The binder covers a mostly helical surface of a putative orphan protein from Pseudoalteromonas tunicata, where exposed hydrophobic side chains lie beside acidic ones. Every structure here is predicted, and every binding outcome is inferred from those models rather than measured.

Target sequence: MDRRTLLKKIVLFDKPEEAFCELGNFARLSKEDALLVDKNILCDVLTLYLNQQITDEDLKDWAAFVECNDEINCTLIEDFIFALANNEMIGGINSNSIVLMLTLCK

Starting binder, a 74-residue minibinder: MSAKQKRGQEIKDEIQRRLDESGLDEAPVEMMTTRGNVIADNADDMSEEFIERAGEAGLGLLQLFIEHHEAANN

Computed backbone of the complex, before any changes:
């Protein structure tokens, strides 16, 4: 298990509490080695919301975490990340807004 | 009008101008119109850096909607 794998578990909501507890055991990733969070991961996370496996608050917190973490590279999806972290600008996180975002993730 | 209010209004106007030319469906139009309104209505409560980032993200998202729409028509 390495730090990149732990970050990916956190980003995908795969037992994130356990992964957070273990992060301190590994050296931080450099900017060049940052975890890439792309449209594929975004699509998976938006699907978790639509399947009611995470809440709108979880999705907002996810976006803020991804945006603020120096070990995560979200440049390919940064406009989506901004919208989710500041979701009042899209009328809130709800089924309608997230379905629209999913149409763009293909 | 303050400098921030003016900048927020400029961003809203640019979003609206692109929307008017776009032919997008009602749902993306409503989402992007909401974004323009929020930026313009709240610009004085934002930092200048945040206003610019919000504008860039909004125009970027709008461009993705436009490209998706154009691909669906080809």
């Amino acid at each position: 298990m390495d730090r990149r794998t732990l970050l990916k578990k956190i980003v995908l909501f795969d037992k994130p509490e356990e992964a957070f507890c273990e992060l301190g055991n590994f050296a931080r990733l450099s900017k060049e080695d940052a975890l890439l969070v792309d449209k594929n991961i975004l699509c998976d996370v938006l699907t978790l919301y639509l399947n009611q496996q995470i809440t709108d608050e979880d999705l907002k917190d996810w976006a803020a975490f991804v945006e603020c973490n120096d070990e995560i590279n979200c440049t390919l999806i940064e406009d989506f990340i901004f919208a989710l972290a500041n979701n009042e600008m899209i009328g809130g996180i709800n089924s309608n807004s997230i379905v629209l975002m999913l149409t763009l993730c293909k | 009008m303050s400098a921030k209010q003016k900048r927020g209004q400029e961003i809203k106007d640019e979003i609206q101008r692109r929307l008017d030319e776009s032919g997008l469906d009602e749902a993306p139009v409503e989402m992007m119109t909401t974004r323009g309104n929020v930026i313009a209505d709240n610009a004085d409560d934002m930092s200048e850096e945040f206003i610019e980032r919000a504008g860039e993200a909004g125009l970027g998202l709008l461009q993705l909607f436009i490209e998706h729409h154009e691909a669906a028509n080809n």

The binder's second helix lies across target F82, M89, I90, S97 and L100. Its third helix runs from target N86 and F82, past D79 and F80, to L100, T103 and L104. Each step modifies the current lead, initially this starting design, and is compared with it.

## Step 1: A54V/F65W

The predicted annotation for A54V/F65W is strongly affinity-reducing. In the third helix, binder A54 sits against target F82 and M89, and F65 against L100 and L104. Both substitutions add bulk, and no reliable pose emerges. Crowding is plausible, but either site could be responsible.

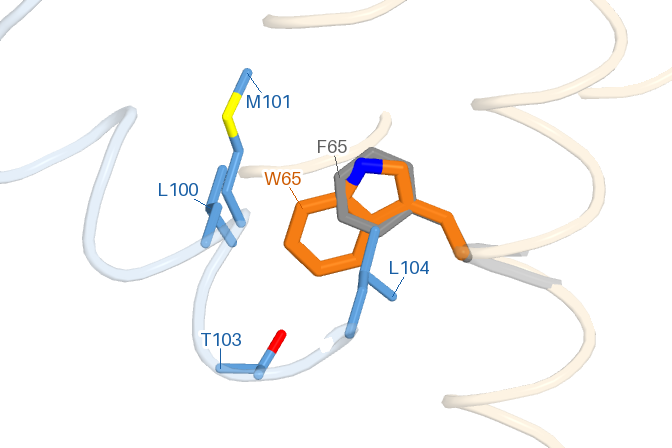
F65W overlaid on the earlier pose near target L100 and L104, with the old side chain gray, the new one orange and target residues blue. Here and below, any dashes link polar atoms that lie close in one sampled model; the text counts only contacts that most of the models share.

## Step 2: A57R/F65L

The A57R/F65L form is predicted to grip the target far less tightly. Binder A57, in the third helix, tucks against target D79 and F82. Arginine could pair with the aspartate but needs much more room, while leucine shrinks the side chain facing target L100 and L104. The model cannot place this variant confidently.

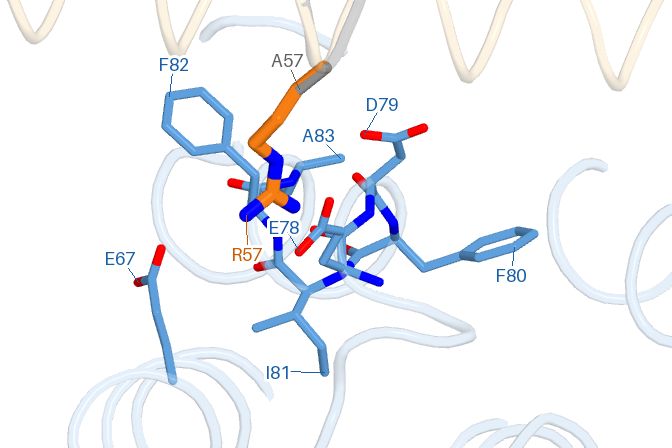
A57R overlaid on the earlier pose near target D79 and F82.

## Step 3: L59F

The modelled interaction of the L59F variant gains a great deal of strength, and it becomes the current lead. Neither leucine nor phenylalanine at this third-helix position touches the target consistently, so the contacts do not explain the gain. Better packing within the binder is one possibility.

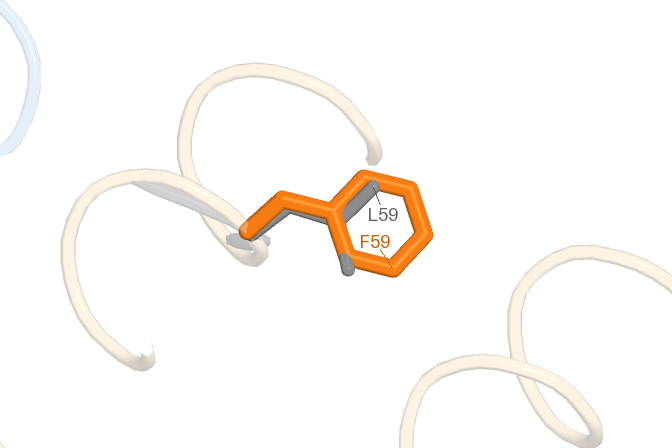
L59F, with no target residue close enough to be drawn.

## Step 4: A27G/M31L

A27G/M31L is annotated as sharply lowering predicted affinity. In the second helix, binder A27 touches target L100, and M31 reaches I90, S97 and L100. Glycine removes a methyl group and tends to loosen helices, while branched leucine may not fit where flexible methionine does. No dependable pose remains, and the two effects cannot be separated.

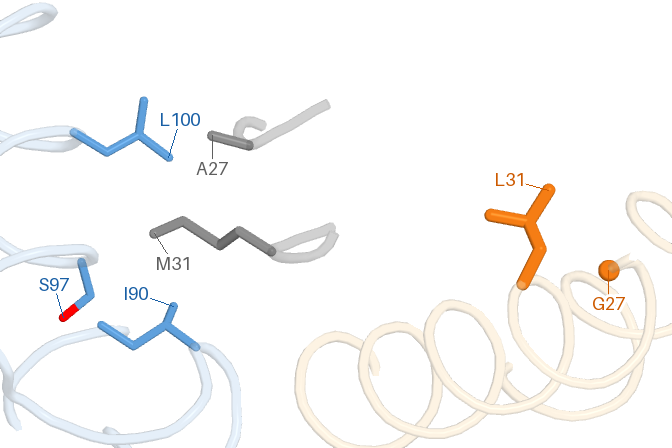
A27G/M31L overlaid on the earlier pose near target I90, S97 and L100.

## Step 5: T34H/L64R

The T34H/L64R form is expected to grip more tightly, and both substitutions are carried forward. Binder T34, in the second helix, only grazes target residues 88 to 91. Histidine hydrogen-bonds to the E88 backbone and rests against M89 and I90.

In the third helix, R64 keeps leucine's contacts with target F80 and L104, adding a salt bridge to D79 and a hydrogen bond to the L76 backbone. Arginine's long stem and charged tip suit this mixed surface, despite the like charge of target K39 nearby. Binder L61 also gains a backbone hydrogen bond to D79, while R35 loses its backbone bond to M89 and V38 loses packing. Either substitution could drive the net gain.

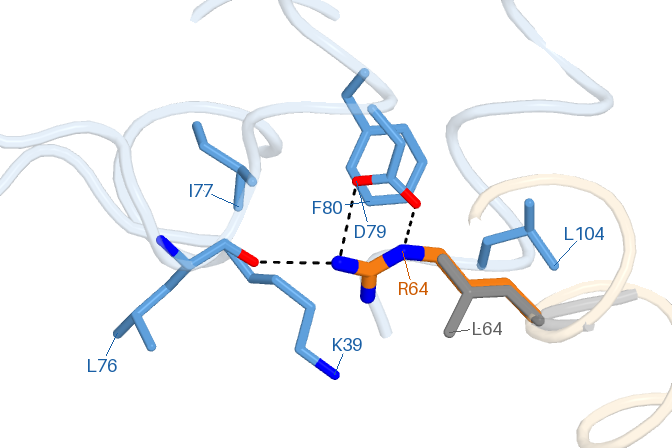
L64R near target K39, L76, D79, F80 and L104.

## Step 6: V38I/G60A

The V38I/G60A interaction gains strength in the model, making this the current lead. Binder V38, in the second helix, now scarcely reaches target E88 and M89, whereas the longer isoleucine settles against M89. In the third helix, alanine turns G60's glancing contact with target D79 into packing, and it also favors helix. Each probably fills a small gap, though neither is tested alone.

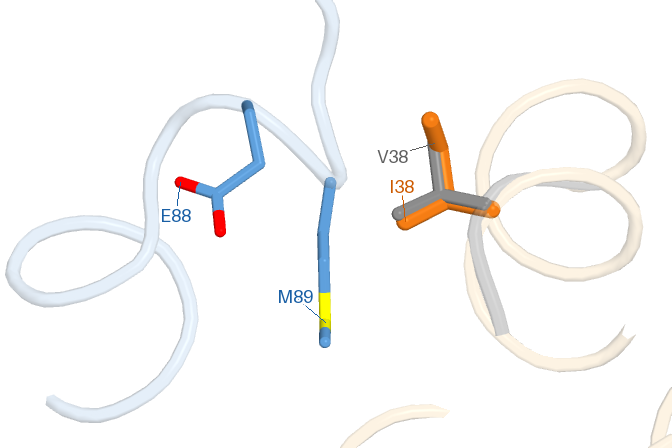
V38I near target E88 and M89.

## Step 7: H68N

The computed annotation for H68N is strongly affinity-reducing. Binder H68, late in the third helix, lies against target L104, and with asparagine there is no trustworthy pose. This substitution comes alone, so the loss belongs to it. A small polar amide probably covers the leucine less well than a ring does.

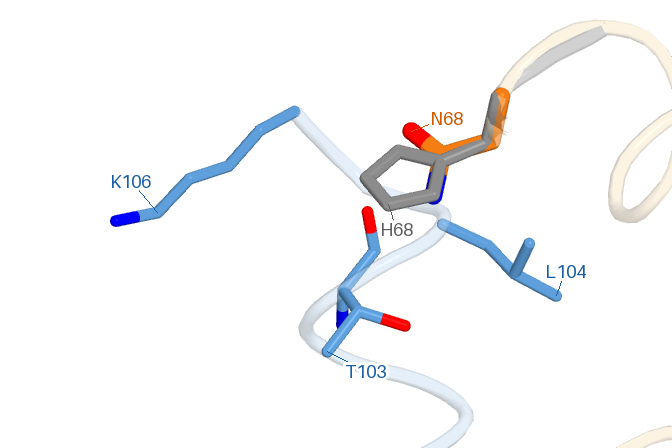
H68N near target T103, L104 and K106.

## Step 8: H34S/F65G

The H34S/F65G form has a much weaker predicted grip. Serine is probably too short to reproduce binder H34's hydrogen bond to the target E88 backbone or its contact with M89. Glycine removes the ring covering target L100 and L104. With both helices altered, the binder finds no convincing placement.

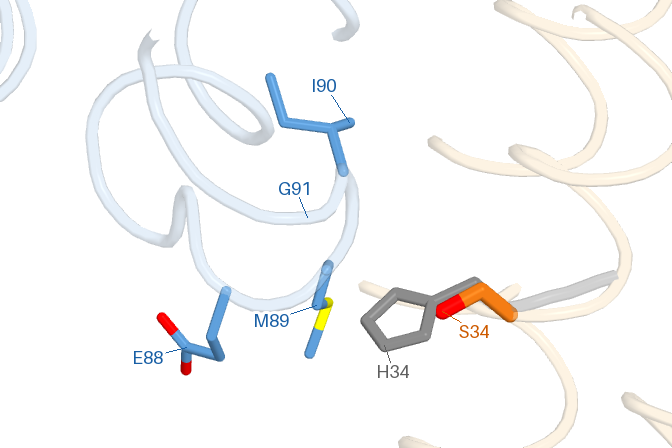
H34S overlaid on the earlier pose near target E88, M89 and I90.

## Step 9: R53Q/R64L

The R53Q/R64L interaction loses much of its computed strength. Binder R53, in the third helix, currently forms a salt bridge with target E67 and leans on F82, while R64 pairs with D79. Both charges disappear, and the pose becomes uncertain. Earlier leads tolerate L64, which casts suspicion on R53Q or the combined loss without proving either.

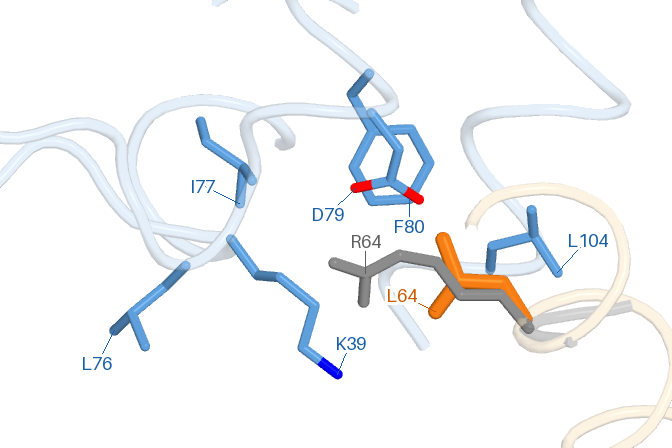
R64L overlaid on the earlier pose near target L76, D79 and F80.

## Step 10: F50L/F65S

F50L/F65S is annotated as greatly reducing predicted affinity. Binder F50 covers target F82, N86 and M89 from one end of the third helix, and F65 covers L100 and L104 toward the other. Leucine offers less surface and serine is small and polar, so both patches probably suffer. The model settles on no clear pose.

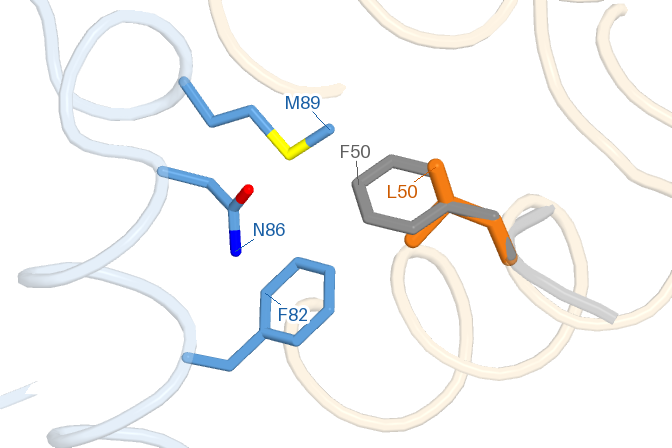
F50L overlaid on the earlier pose near target F82, N86 and M89.

## Step 11: A27V/M46F

The A27V/M46F form is predicted to hold the target far more loosely. In a binder loop, F46 rests on target M89, which M46 only brushes. However, V27 hardly reaches target L100 despite being larger than alanine, and binder A57 loses contact with D79. This suggests a shift in seating, and shows that a new hydrophobic contact need not improve the whole interface.

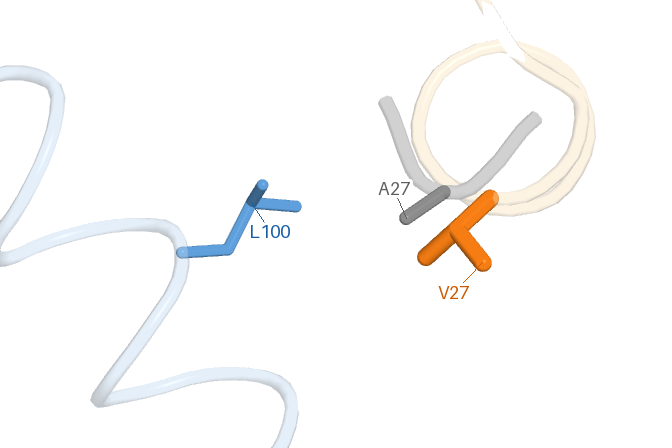
A27V near target L100.

## Step 12: R35F

The R35F interaction gains predicted strength, and this variant takes over as the current lead. Binder R35, in the second helix, touches only target M89 at this point. Phenylalanine contacts F82, M89 and I90 and restores the backbone hydrogen bond to M89. A nonpolar ring likely suits this hydrophobic cluster better than a charge does. Binder H34 also picks up target I90 and binder I39 picks up M89, although A54 loses M89.

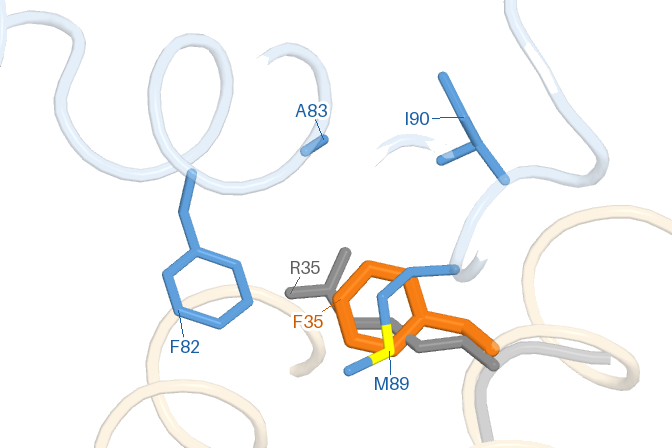
R35F near target F82, M89 and I90.

## Step 13: F35W

The predicted annotation for F35W is roughly affinity-neutral, so F35 stays. Tryptophan keeps the packing on target F82, M89 and I90 and adds A83, while binder H34 gains target G91. However, the backbone hydrogen bond to M89 goes, as does binder F50's contact with M89. The gains and losses appear to cancel.

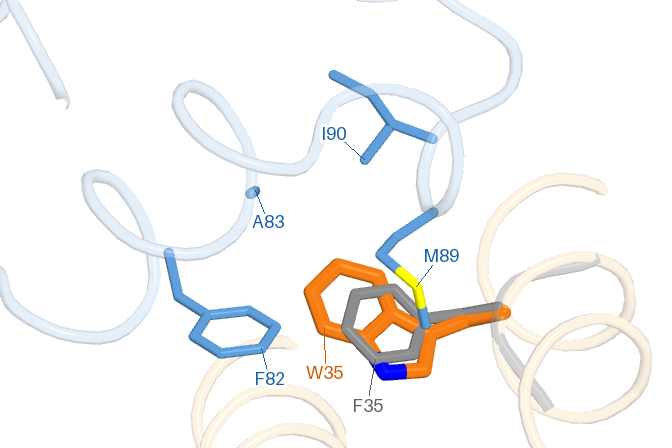
F35W near target F82, A83, M89 and I90.

## Step 14: R53S/F65M

The R53S/F65M form grips far less tightly in the prediction. Serine cannot supply binder R53's salt bridge to target E67 and offers little surface to F82. Methionine keeps position 65 hydrophobic but lacks the flat ring facing target L100 and L104. No reliable pose is available to show which matters more.

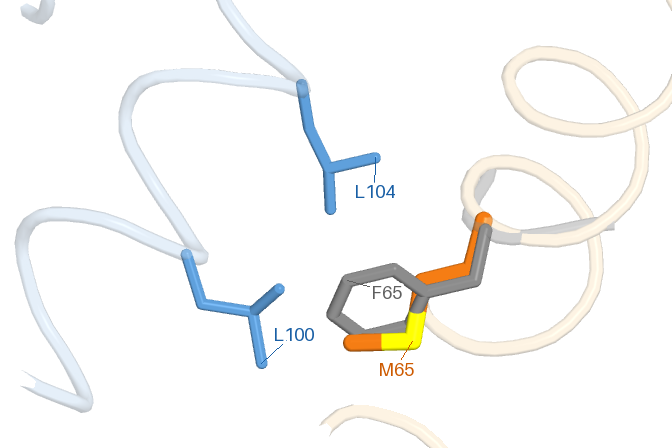
F65M overlaid on the earlier pose near target L100 and L104.

## Step 15: F35Y

The F35Y interaction keeps about the same modelled strength, and the current lead stands. Tyrosine retains target M89 and I90 but gives up F82 and the backbone hydrogen bond. As with tryptophan, binder H34 gains target G91 and binder F50 loses M89. All three aromatics fare alike, suggesting that covering M89 and I90 matters more than the exact ring.

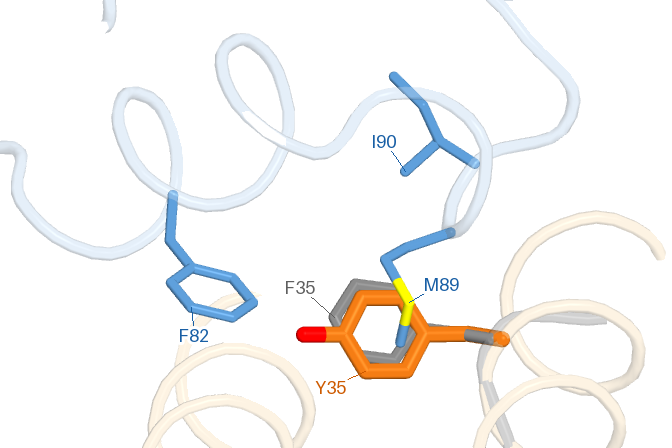
F35Y near target F82, M89 and I90.

## Step 16: A54D

The computed annotation for A54D is affinity-reducing, so A54 stays. Aspartate still touches target F82, but binder F50, one turn away, loses F82, N86 and M89. A carboxylate against this hydrophobic patch is probably costly to desolvate and may displace the neighboring ring.

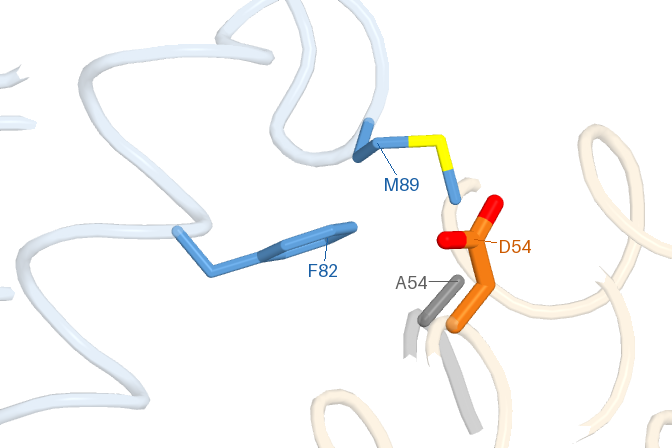
A54D near target F82 and M89.

## What the target wants

The best design comes from step 12 and carries T34H/R35F/V38I/L59F/G60A/L64R. Its interface is modelled with confidence, and its predicted binding is far better than that of the starting design.

Final sequence: MSAKQKRGQEIKDEIQRRLDESGLDEAPVEMMTHFGNIIADNADDMSEEFIERAGEAGFALLQRFIEHHEAANN

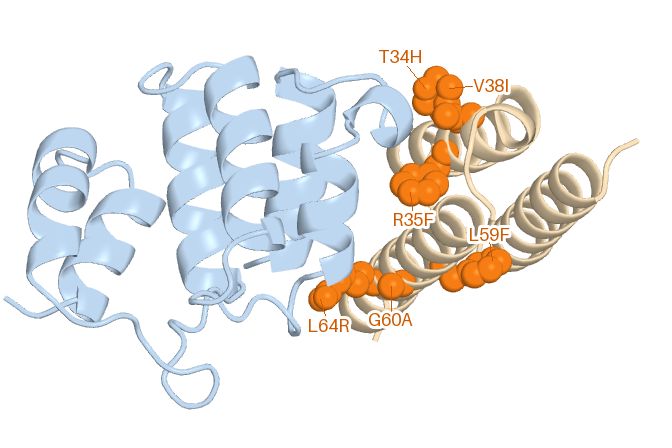
The final complex, with the target pale blue, the binder pale orange and the side chains that differ from the start as orange spheres.

The predictions favor covering two hydrophobic patches. Around target F82, M89 and I90, they favor an aromatic at binder position 35, supported by F50, I38 and an H34 that bonds to the target E88 backbone. Around target L100 and L104, they favor keeping binder H68, along with A27, M31 and F65. Every variant replacing F65 fares far worse, though each also carries a second substitution.

At the acidic sites, the favored design pairs binder R53 with target E67 and binder R64 with target D79. It keeps small alanines at 54, 57 and 60, where the third helix lies close to the target, and F59 helps without steady target contact.

The models argue most directly against aspartate at binder position 54 and asparagine at 68. The paired substitutions also suggest avoiding extra bulk at the close-set alanines, loss of the arginine charges, and smaller side chains in place of the interface rings.